Binding a nanobody to a carboxymuconolactone decarboxylase-like protein

A surface that mixes small hydrocarbon side chains with polar and charged groups sets a binder two competing tasks: to exclude water, and to replace the hydrogen bonds that water supplied. The site considered here, formed by helices and loops of a carboxymuconolactone decarboxylase-like domain-containing protein from Fundidesulfovibrio, is such a surface. All structures and binding effects described are computed predictions, not laboratory measurements.

The target sequence is: MAEDRIEAGRAVLASLDPGNEAMLRQAFDQTAPGMTEMILGFFGDVYARPGLPLRERMLVTLAALAALGHAQPQIAAHVKNALNVGLTREEIAEVFMQVSGYAGFPAALNALATARAVFEQDS

The starting nanobody (VHH) is: QVQLVESGGGLVQAGGSLRLSCAASGFTVSSYNMYWYRQAPGKEREWVAAILLHKGRKEYADSVKGRFTISRDNAKNTVYLQMNSLKPEDTAVYYCYVIIDGLYWGQGTQVTVSA

In silico complex, binder last:
Amino acid sequence: MAEDRIEAGRAVLASLDPGNEAMLRQAFDQTAPGMTEMILGFFGDVYARPGLPLRERMLVTLAALAALGHAQPQIAAHVKNALNVGLTREEIAEVFMQVSGYAGFPAALNALATARAVFEQDS
Amino acid sequence: QVQLVESGGGLVQAGGSLRLSCAASGFTVSSYNMYWYRQAPGKEREWVAAILLHKGRKEYADSVKGRFTISRDNAKNTVYLQMNSLKPEDTAVYYCYVIIDGLYWGQGTQVTVSA
Repeated sequence: MAEDRIEAGRAVLASLDPGNEAMLRQAFDQTAPGMTEMILGFFGDVYARPGLPLRERMLVTLAALAALGHAQPQIAAHVKNALNVGLTREEIAEVFMQVSGYAGFPAALNALATARAVFEQDS
Repeated sequence: QVQLVESGGGLVQAGGSLRLSCAASGFTVSSYNMYWYRQAPGKEREWVAAILLHKGRKEYADSVKGRFTISRDNAKNTVYLQMNSLKPEDTAVYYCYVIIDGLYWGQGTQVTVSA
């Protein structure tokens, strides 16, 4: 397993928010050793690829999480990350509105409610 | 093409100050989050400071908080790291970093803080 993917993942995750790695380690290192490293590896393997810019990757991430219908903590985290990388509240809402046509209104409304809570804390 | 060129490193006595510059080309610094990292000999590269688009937030690692200040000059397309009250443990190569459609690092500038 190459150290390069983990180092790239740390840089990507910090680009979304500098506190992201510390938050994951505090939440999961004791309960699930190695989980943070798996997450860092994923960000290094996928988000560091040149095929899509970071903004577009965040749109995909938000849409996929919303469509699951049950990933509200991850939606909240990635709404914060999306704001940090320059997505607007309006753009984020548009993603979740669009999801309604493919995953149904309950999933979209849950994602919008989660986003609203994040926006309120961000004010 | 995206390029980042750091400058302003050097040798300084403990308690001194330096200002690092990161001159960017191929993109506009006002359009992206910008970061400073550093790497001491034998250690992993570590995050130092960030200037975020959202609300103009500036963030710092605990080890430099209160001593270092990140800023940008959009007219010069340049990001700065003002380093005050320098300590020997601040000795490292300092890198500027941005993520756009991939990860972009500068070549680094050496900062050496003597006791």

Numbering is sequential along each chain and follows no antibody scheme. Swaps are always in the binder, mostly in its recognition loops, CDR1 to CDR3. Each variant is built on and compared with the baseline, the best design so far, which is initially the starting nanobody.

The first variant, L53->S with R57->M in CDR2, is predicted to bind worse. In the baseline, L53 rests against target G86, while R57 forms a salt bridge with target D17 and a hydrogen bond with N84. Methionine can replace neither polar interaction, a plausible cost, although the variant cannot be placed reliably on the target.

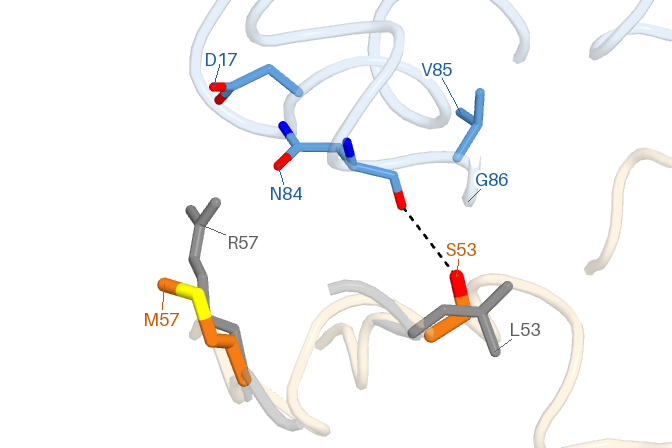
L53->S and R57->M near target D17, N84 and G86, with old side chains in gray, new ones in orange and target residues in blue. Throughout, dashed lines are the polar contacts of just the one model drawn; the text goes by what most predictions agree on, which may be fewer bonds.

Pairing L52->M in CDR2 with L103->I in CDR3 leaves predicted binding essentially unchanged. L52 only grazes target N84, whereas methionine lies against both P18 and N84. Isoleucine keeps the contacts of L103 with target A8 and A48 and adds V12. These conservative hydrophobic swaps bring no net benefit and are not kept.

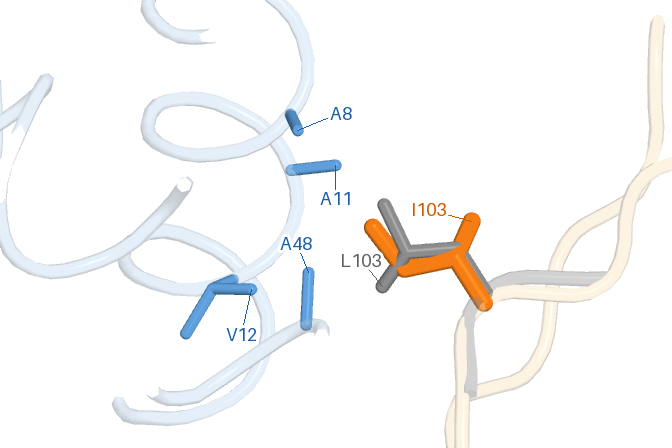
L103->I beside target A8, A11, V12 and A48.

The CDR2 swaps L52->F and L53->E are predicted to weaken binding greatly. A bulky ring replaces the leucine near target N84, and a carboxylate replaces the one against target G86. Crowding or a poorly hydrated charge could be responsible, but there is no dependable structure to distinguish them.

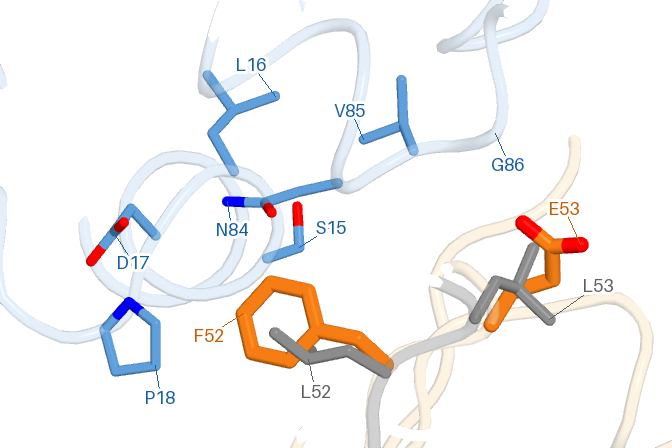
L52->F and L53->E with target S15 to P18 and N84 to G86.

With Y35->R in CDR1 and L103->F in CDR3, the nanobody is predicted to bind far worse. Y35 originally covers target S15 and hydrogen-bonds to its backbone, and L103 meets target A8 and A48. The new contacts are uncertain, though the added charge or bulk may fit poorly against these small helical residues.

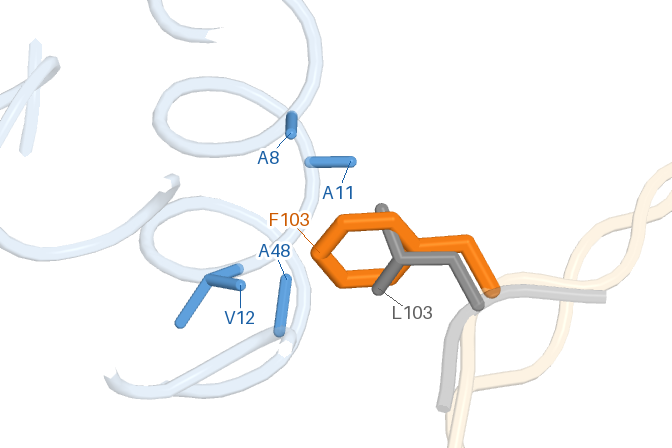
L103->F near target A8, A11, V12 and A48.

A variant carrying L52->I, R57->H and the CDR3 swap I100->F is predicted to bind worse. Histidine is shorter than arginine and mostly neutral, so it may lose the salt bridge to target D17. L52 has little contact to lose, and I100 bonds to target L54 backbone to backbone. Without a trustworthy model of the complex, the cause remains open.

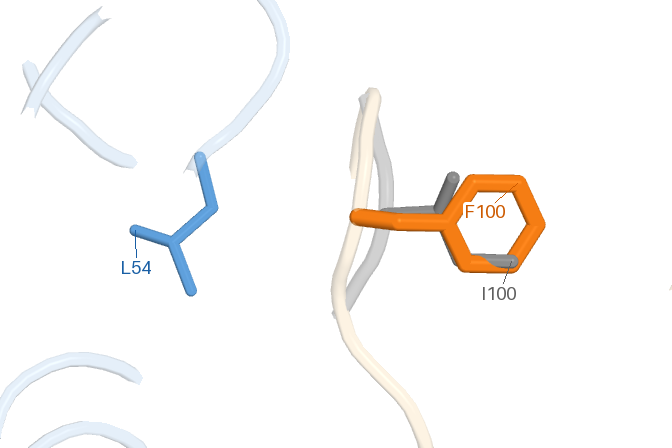
I100->F next to target L54.

In CDR3, D101->P and L103->K together are predicted to weaken binding sharply. D101 only skims the target loop between R49 and P53, but proline could constrain the backbone next to I100. Lysine brings charge where L103 meets target alanines. Both explanations are tentative because the variant's position is unresolved.

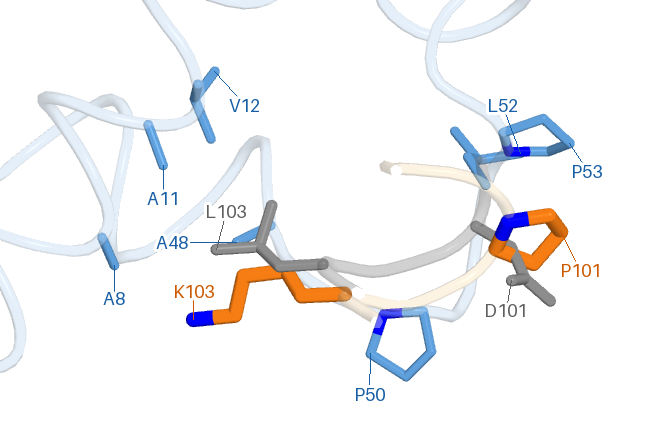
L103->K and D101->P with target A8, V12, A48, P50 and P53.

The combination of L53->F with Y97->W in CDR3 is predicted to bind worse. Y97 lies on target A11 and hydrogen-bonds to its backbone and to S15. Tryptophan lacks the tyrosine hydroxyl, and phenylalanine enlarges the side chain beside target G86, but no reliable arrangement emerges to show where either ring goes.

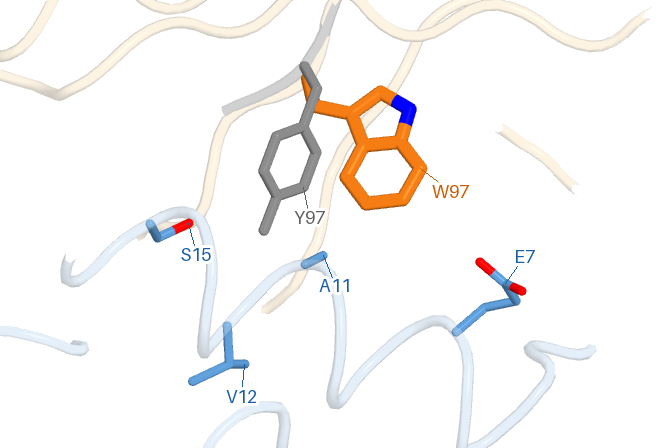
Y97->W beside target E7, A11, V12 and S15.

Together, Y35->D, Y97->E and the CDR3 swap I99->F are predicted to strengthen binding greatly, and this variant becomes the baseline. I99 touches target V12 and L54, while the larger F99 also reaches S15 and Y47. D35 loses the tyrosine's hold on target S15, and E97 keeps a hydrogen bond to S15 but leaves A11. Elsewhere, binder L52 settles against target P18 and N84 and binder D101 against P53, while binder L103 leaves A48. Fuller packing by F99 is a likely contributor, though the swaps are not separated.

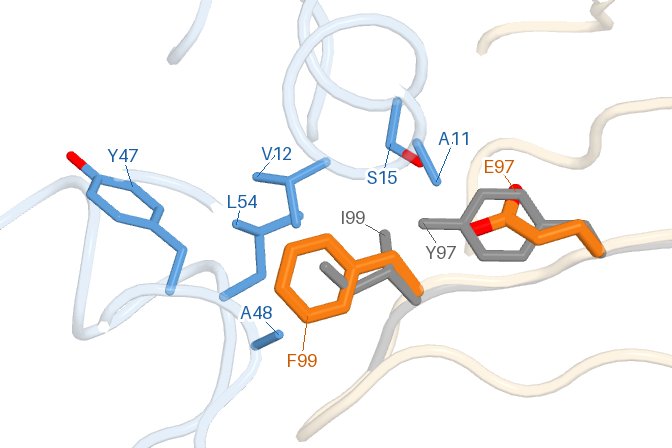
I99->F and Y97->E among target A11, V12, S15, Y47 and L54.

On this baseline, L52->T, K55->Q and F99->H are predicted to weaken binding severely. In CDR2, threonine gives up most of the leucine's contact with target P18 and N84, and glutamine hydrogen-bonds to target D122 without the lysine's salt bridge. H99 retains the phenylalanine's neighbours and adds a hydrogen bond to the backbone of target Y47. That bond apparently cannot offset the combined loss of charge pairing and hydrophobic surface.

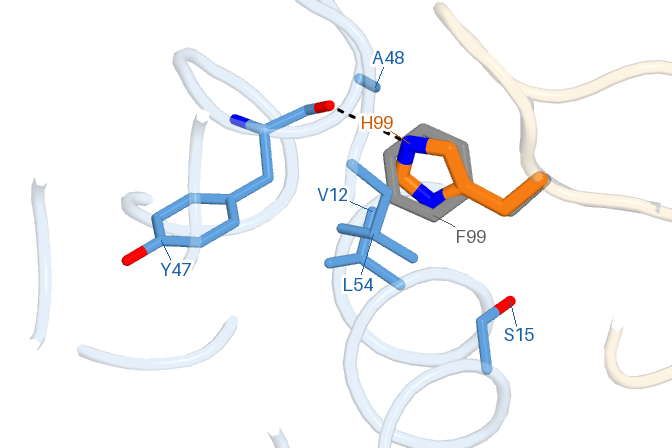
F99->H among target V12, S15, Y47 and L54.

With A50->Y in CDR2, F99->V and I100->Y, the design is predicted to bind much worse. Y50 presses on target S15 and P18, where alanine scarcely reaches P18, and Y100 preserves the backbone bond to target L54. The smaller V99 no longer reaches target Y47, and binder E97 loses its hydrogen bond to S15. Underfilling at position 99 and disturbance around target S15 may both contribute.

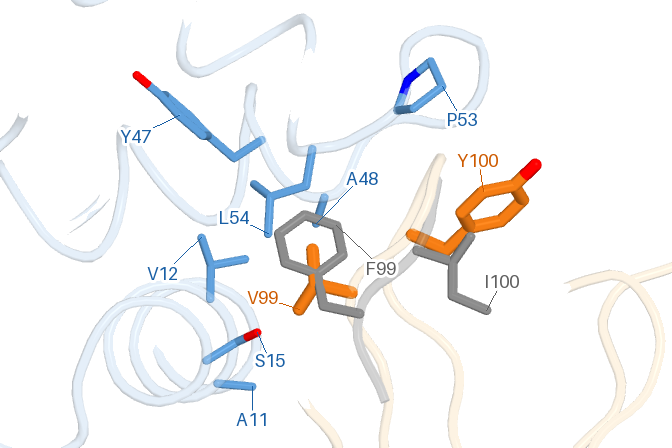
F99->V and I100->Y near target V12, S15, Y47 and L54.

The variant with D35->L and E97->Y is predicted to bind better, and both swaps are carried forward. Leucine rests on target A14, which aspartate hardly touches. The restored tyrosine again covers target A11 and hydrogen-bonds to its backbone as well as to S15. Neutral side chains probably suit this uncharged stretch of helix better than carboxylates, which are costly to remove from water.

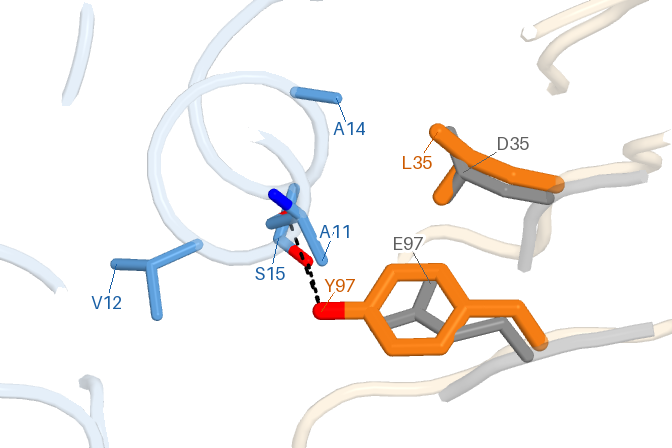
E97->Y and D35->L along target A11, V12, A14 and S15.

Introducing L52->F, H54->Y and D101->T is predicted to weaken binding markedly. F52 extends from target P18 to D17 and N84, Y54 in CDR2 keeps the histidine's contacts with target L83, N84 and D122, and T101 adds target P50 to P53. Binder K55 and E59 lose their packing against target D122 and P18, respectively, but the contacts do not readily explain so large a decline.

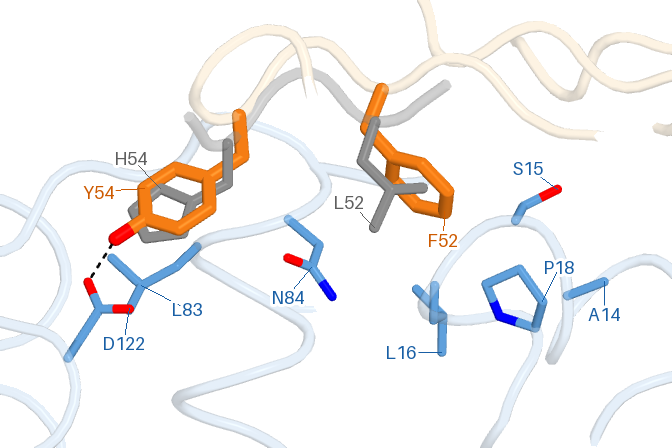
H54->Y and L52->F with target P18, L83, N84 and D122.

The pair H54->R and F99->D is predicted to weaken binding. Arginine keeps the histidine's packing and gains a salt bridge with target D122 and a hydrogen bond to N84, although binder R57 loses its own bond to N84. Aspartate touches target S15 and L54 but abandons the ring's contacts with V12 and A48. A charge in this largely nonpolar patch may outweigh any gain in CDR2.

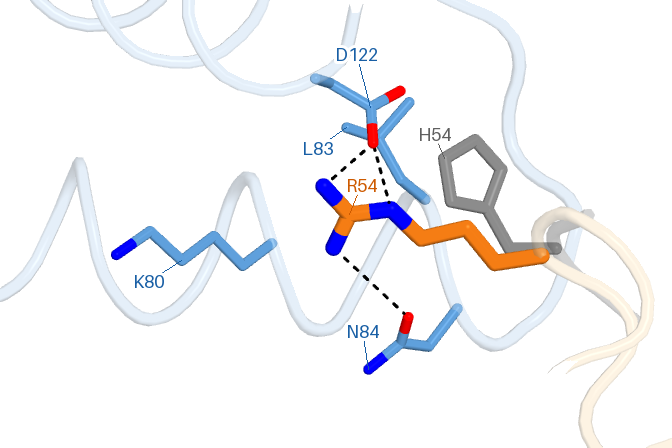
H54->R beside target K80, L83, N84 and D122.

With Y97->M and F99->M, the nanobody is predicted to bind better and becomes the new baseline. M97 stays on target A11 without the tyrosine's hydrogen bonds. M99 contacts target V12, S15, Y47 and L54, where the preceding baseline's phenylalanine meets V12, A48 and L54, and binder L103 regains contact with V12. Flexible nonpolar chains may follow this surface more closely than rigid rings, although neither swap is tested alone.

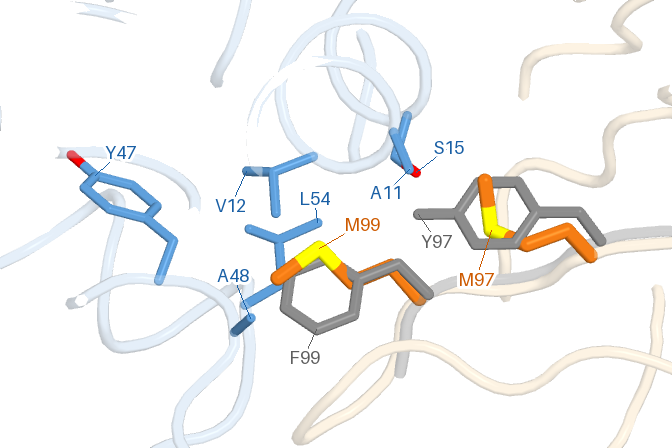
F99->M and Y97->M among target A11, V12, S15, Y47 and L54.

Adding N33->M in CDR1 and I100->M is predicted to weaken binding. N33 hydrogen-bonds to the target backbone at S15 and N84, linking separate parts of the site. Methionine offers only packing on S15, L16 and N84, and binder H54 loses contact with N84. Since M100 keeps the backbone bond to target L54, the missing amide at position 33 seems the likelier cause.

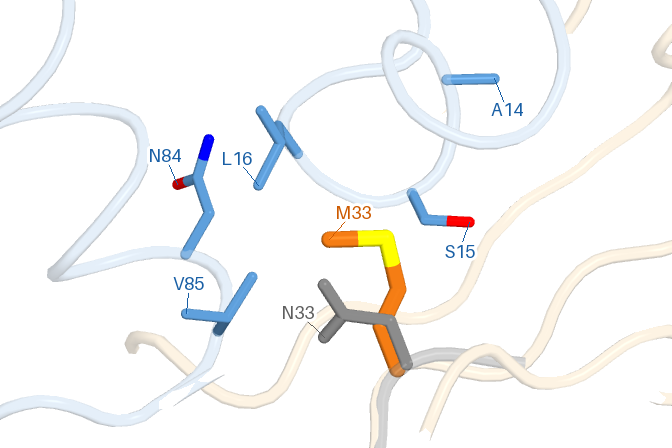
N33->M near target S15, L16 and N84.

A variant bearing M97->G and L103->T is predicted to bind far worse. Glycine has no side chain to lay on target A11, and threonine merely brushes A11 where leucine covers A8, A11 and V12. Binder L52 also slips from target N84. The loss probably reflects the removal of hydrophobic cover from the target helix.

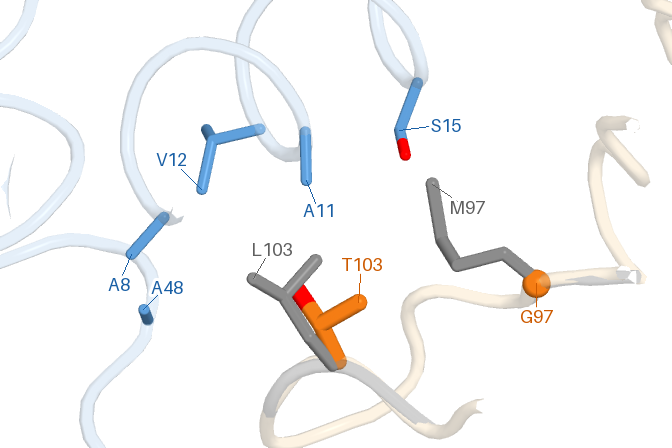
L103->T and M97->G along target A8, A11, V12 and S15.

Combining N33->F with A50->V is predicted to weaken binding greatly. Phenylalanine cannot reproduce the asparagine's hydrogen bonds to the target backbone, and valine adds bulk near target P18. Lost bonds and crowding are reasonable suspects, but the modelled complex is too uncertain to confirm either.

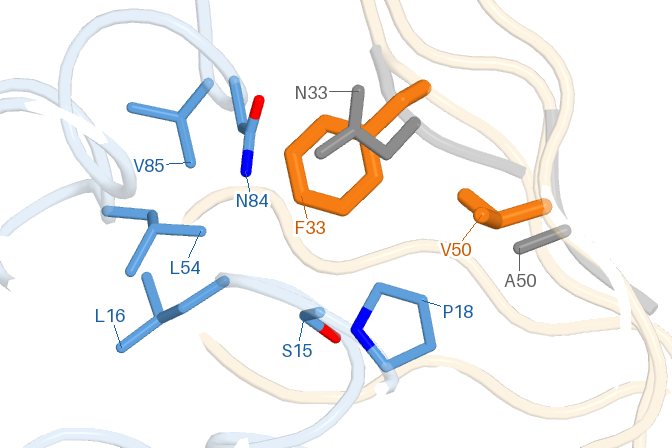
N33->F and A50->V with target S15, L16, P18 and N84.

With L53->H and I100->Q, the design is predicted to bind worse. The swapped positions explain little: histidine, like leucine in this baseline, only skirts target N84 to G86, and glutamine keeps the backbone bond to target L54. The effect may be indirect, since binder L52 and K55 lose packing on target P18 and D122, and binder R57 loses its hydrogen bond to N84.

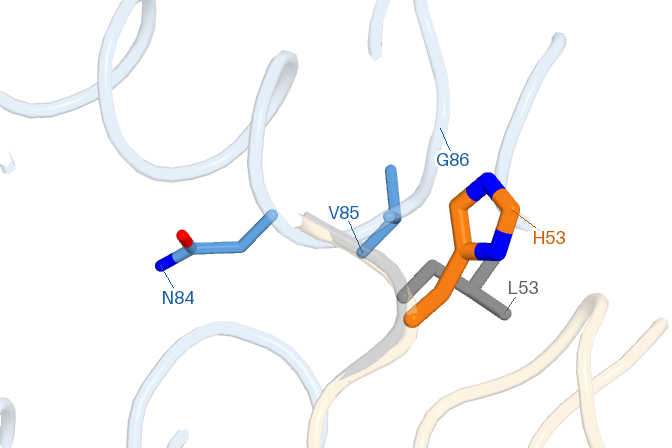
L53->H beside target N84, V85 and G86.

The swaps L52->E, R57->G and L103->P are predicted to weaken binding severely. Glutamate trades the leucine's packing on target P18 and N84 for a negative charge near D17, just as glycine removes the arginine's bonds to D17 and N84. Proline withdraws from target A8, A11 and V12, and binder M99 shifts from target Y47 toward A11. Repulsion and lost packing probably compound each other.

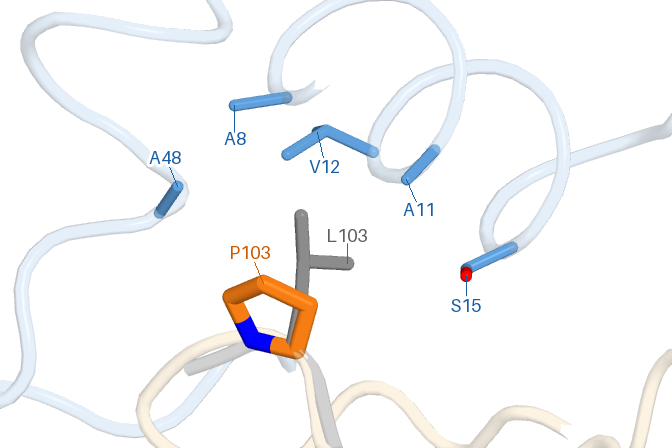
L103->P near target A8, A11, V12 and A48.

The best design overall is therefore the variant that introduces M97 and M99. It differs from the start by Y35->L, Y97->M and I99->M, is predicted to bind far better, and has a confidently modelled interface.

Its sequence is: QVQLVESGGGLVQAGGSLRLSCAASGFTVSSYNMLWYRQAPGKEREWVAAILLHKGRKEYADSVKGRFTISRDNAKNTVYLQMNSLKPEDTAVYYCMVMIDGLYWGQGTQVTVSA

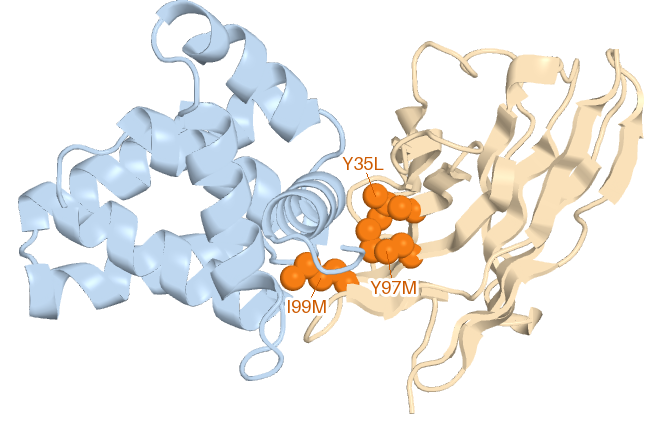
The final complex, with the target in pale blue, the binder in pale orange and side chains that differ from the start as orange spheres.

The predictions favor a binder that lays uncharged, hydrophobic side chains along the target's helices. Binder position 99 needs enough nonpolar reach to span target V12, S15, Y47 and L54, as methionine or phenylalanine can. Alongside it, binder M97 covers target A11, leucine at 35 covers A14 and S15, and leucine at 103, or perhaps isoleucine, covers A8 and V12. Position 100 holds target L54 through its backbone, and no variant replacing its isoleucine improves predicted binding.

Around this core, the predictions favor keeping specific partners: binder N33 for the target backbone at S15 and N84, R57 for target D17 and N84, H54 and K55 for target D122, and leucine or methionine at 52 for target P18. They argue against charged or undersized residues at 99 and 103, an acid near target D17, and aromatic bulk at 33, 50 or 52, although each warning rests on swaps made in combination. Additional contacts alone are a poor guide to stronger predicted binding, particularly when they come at the expense of these polar partners.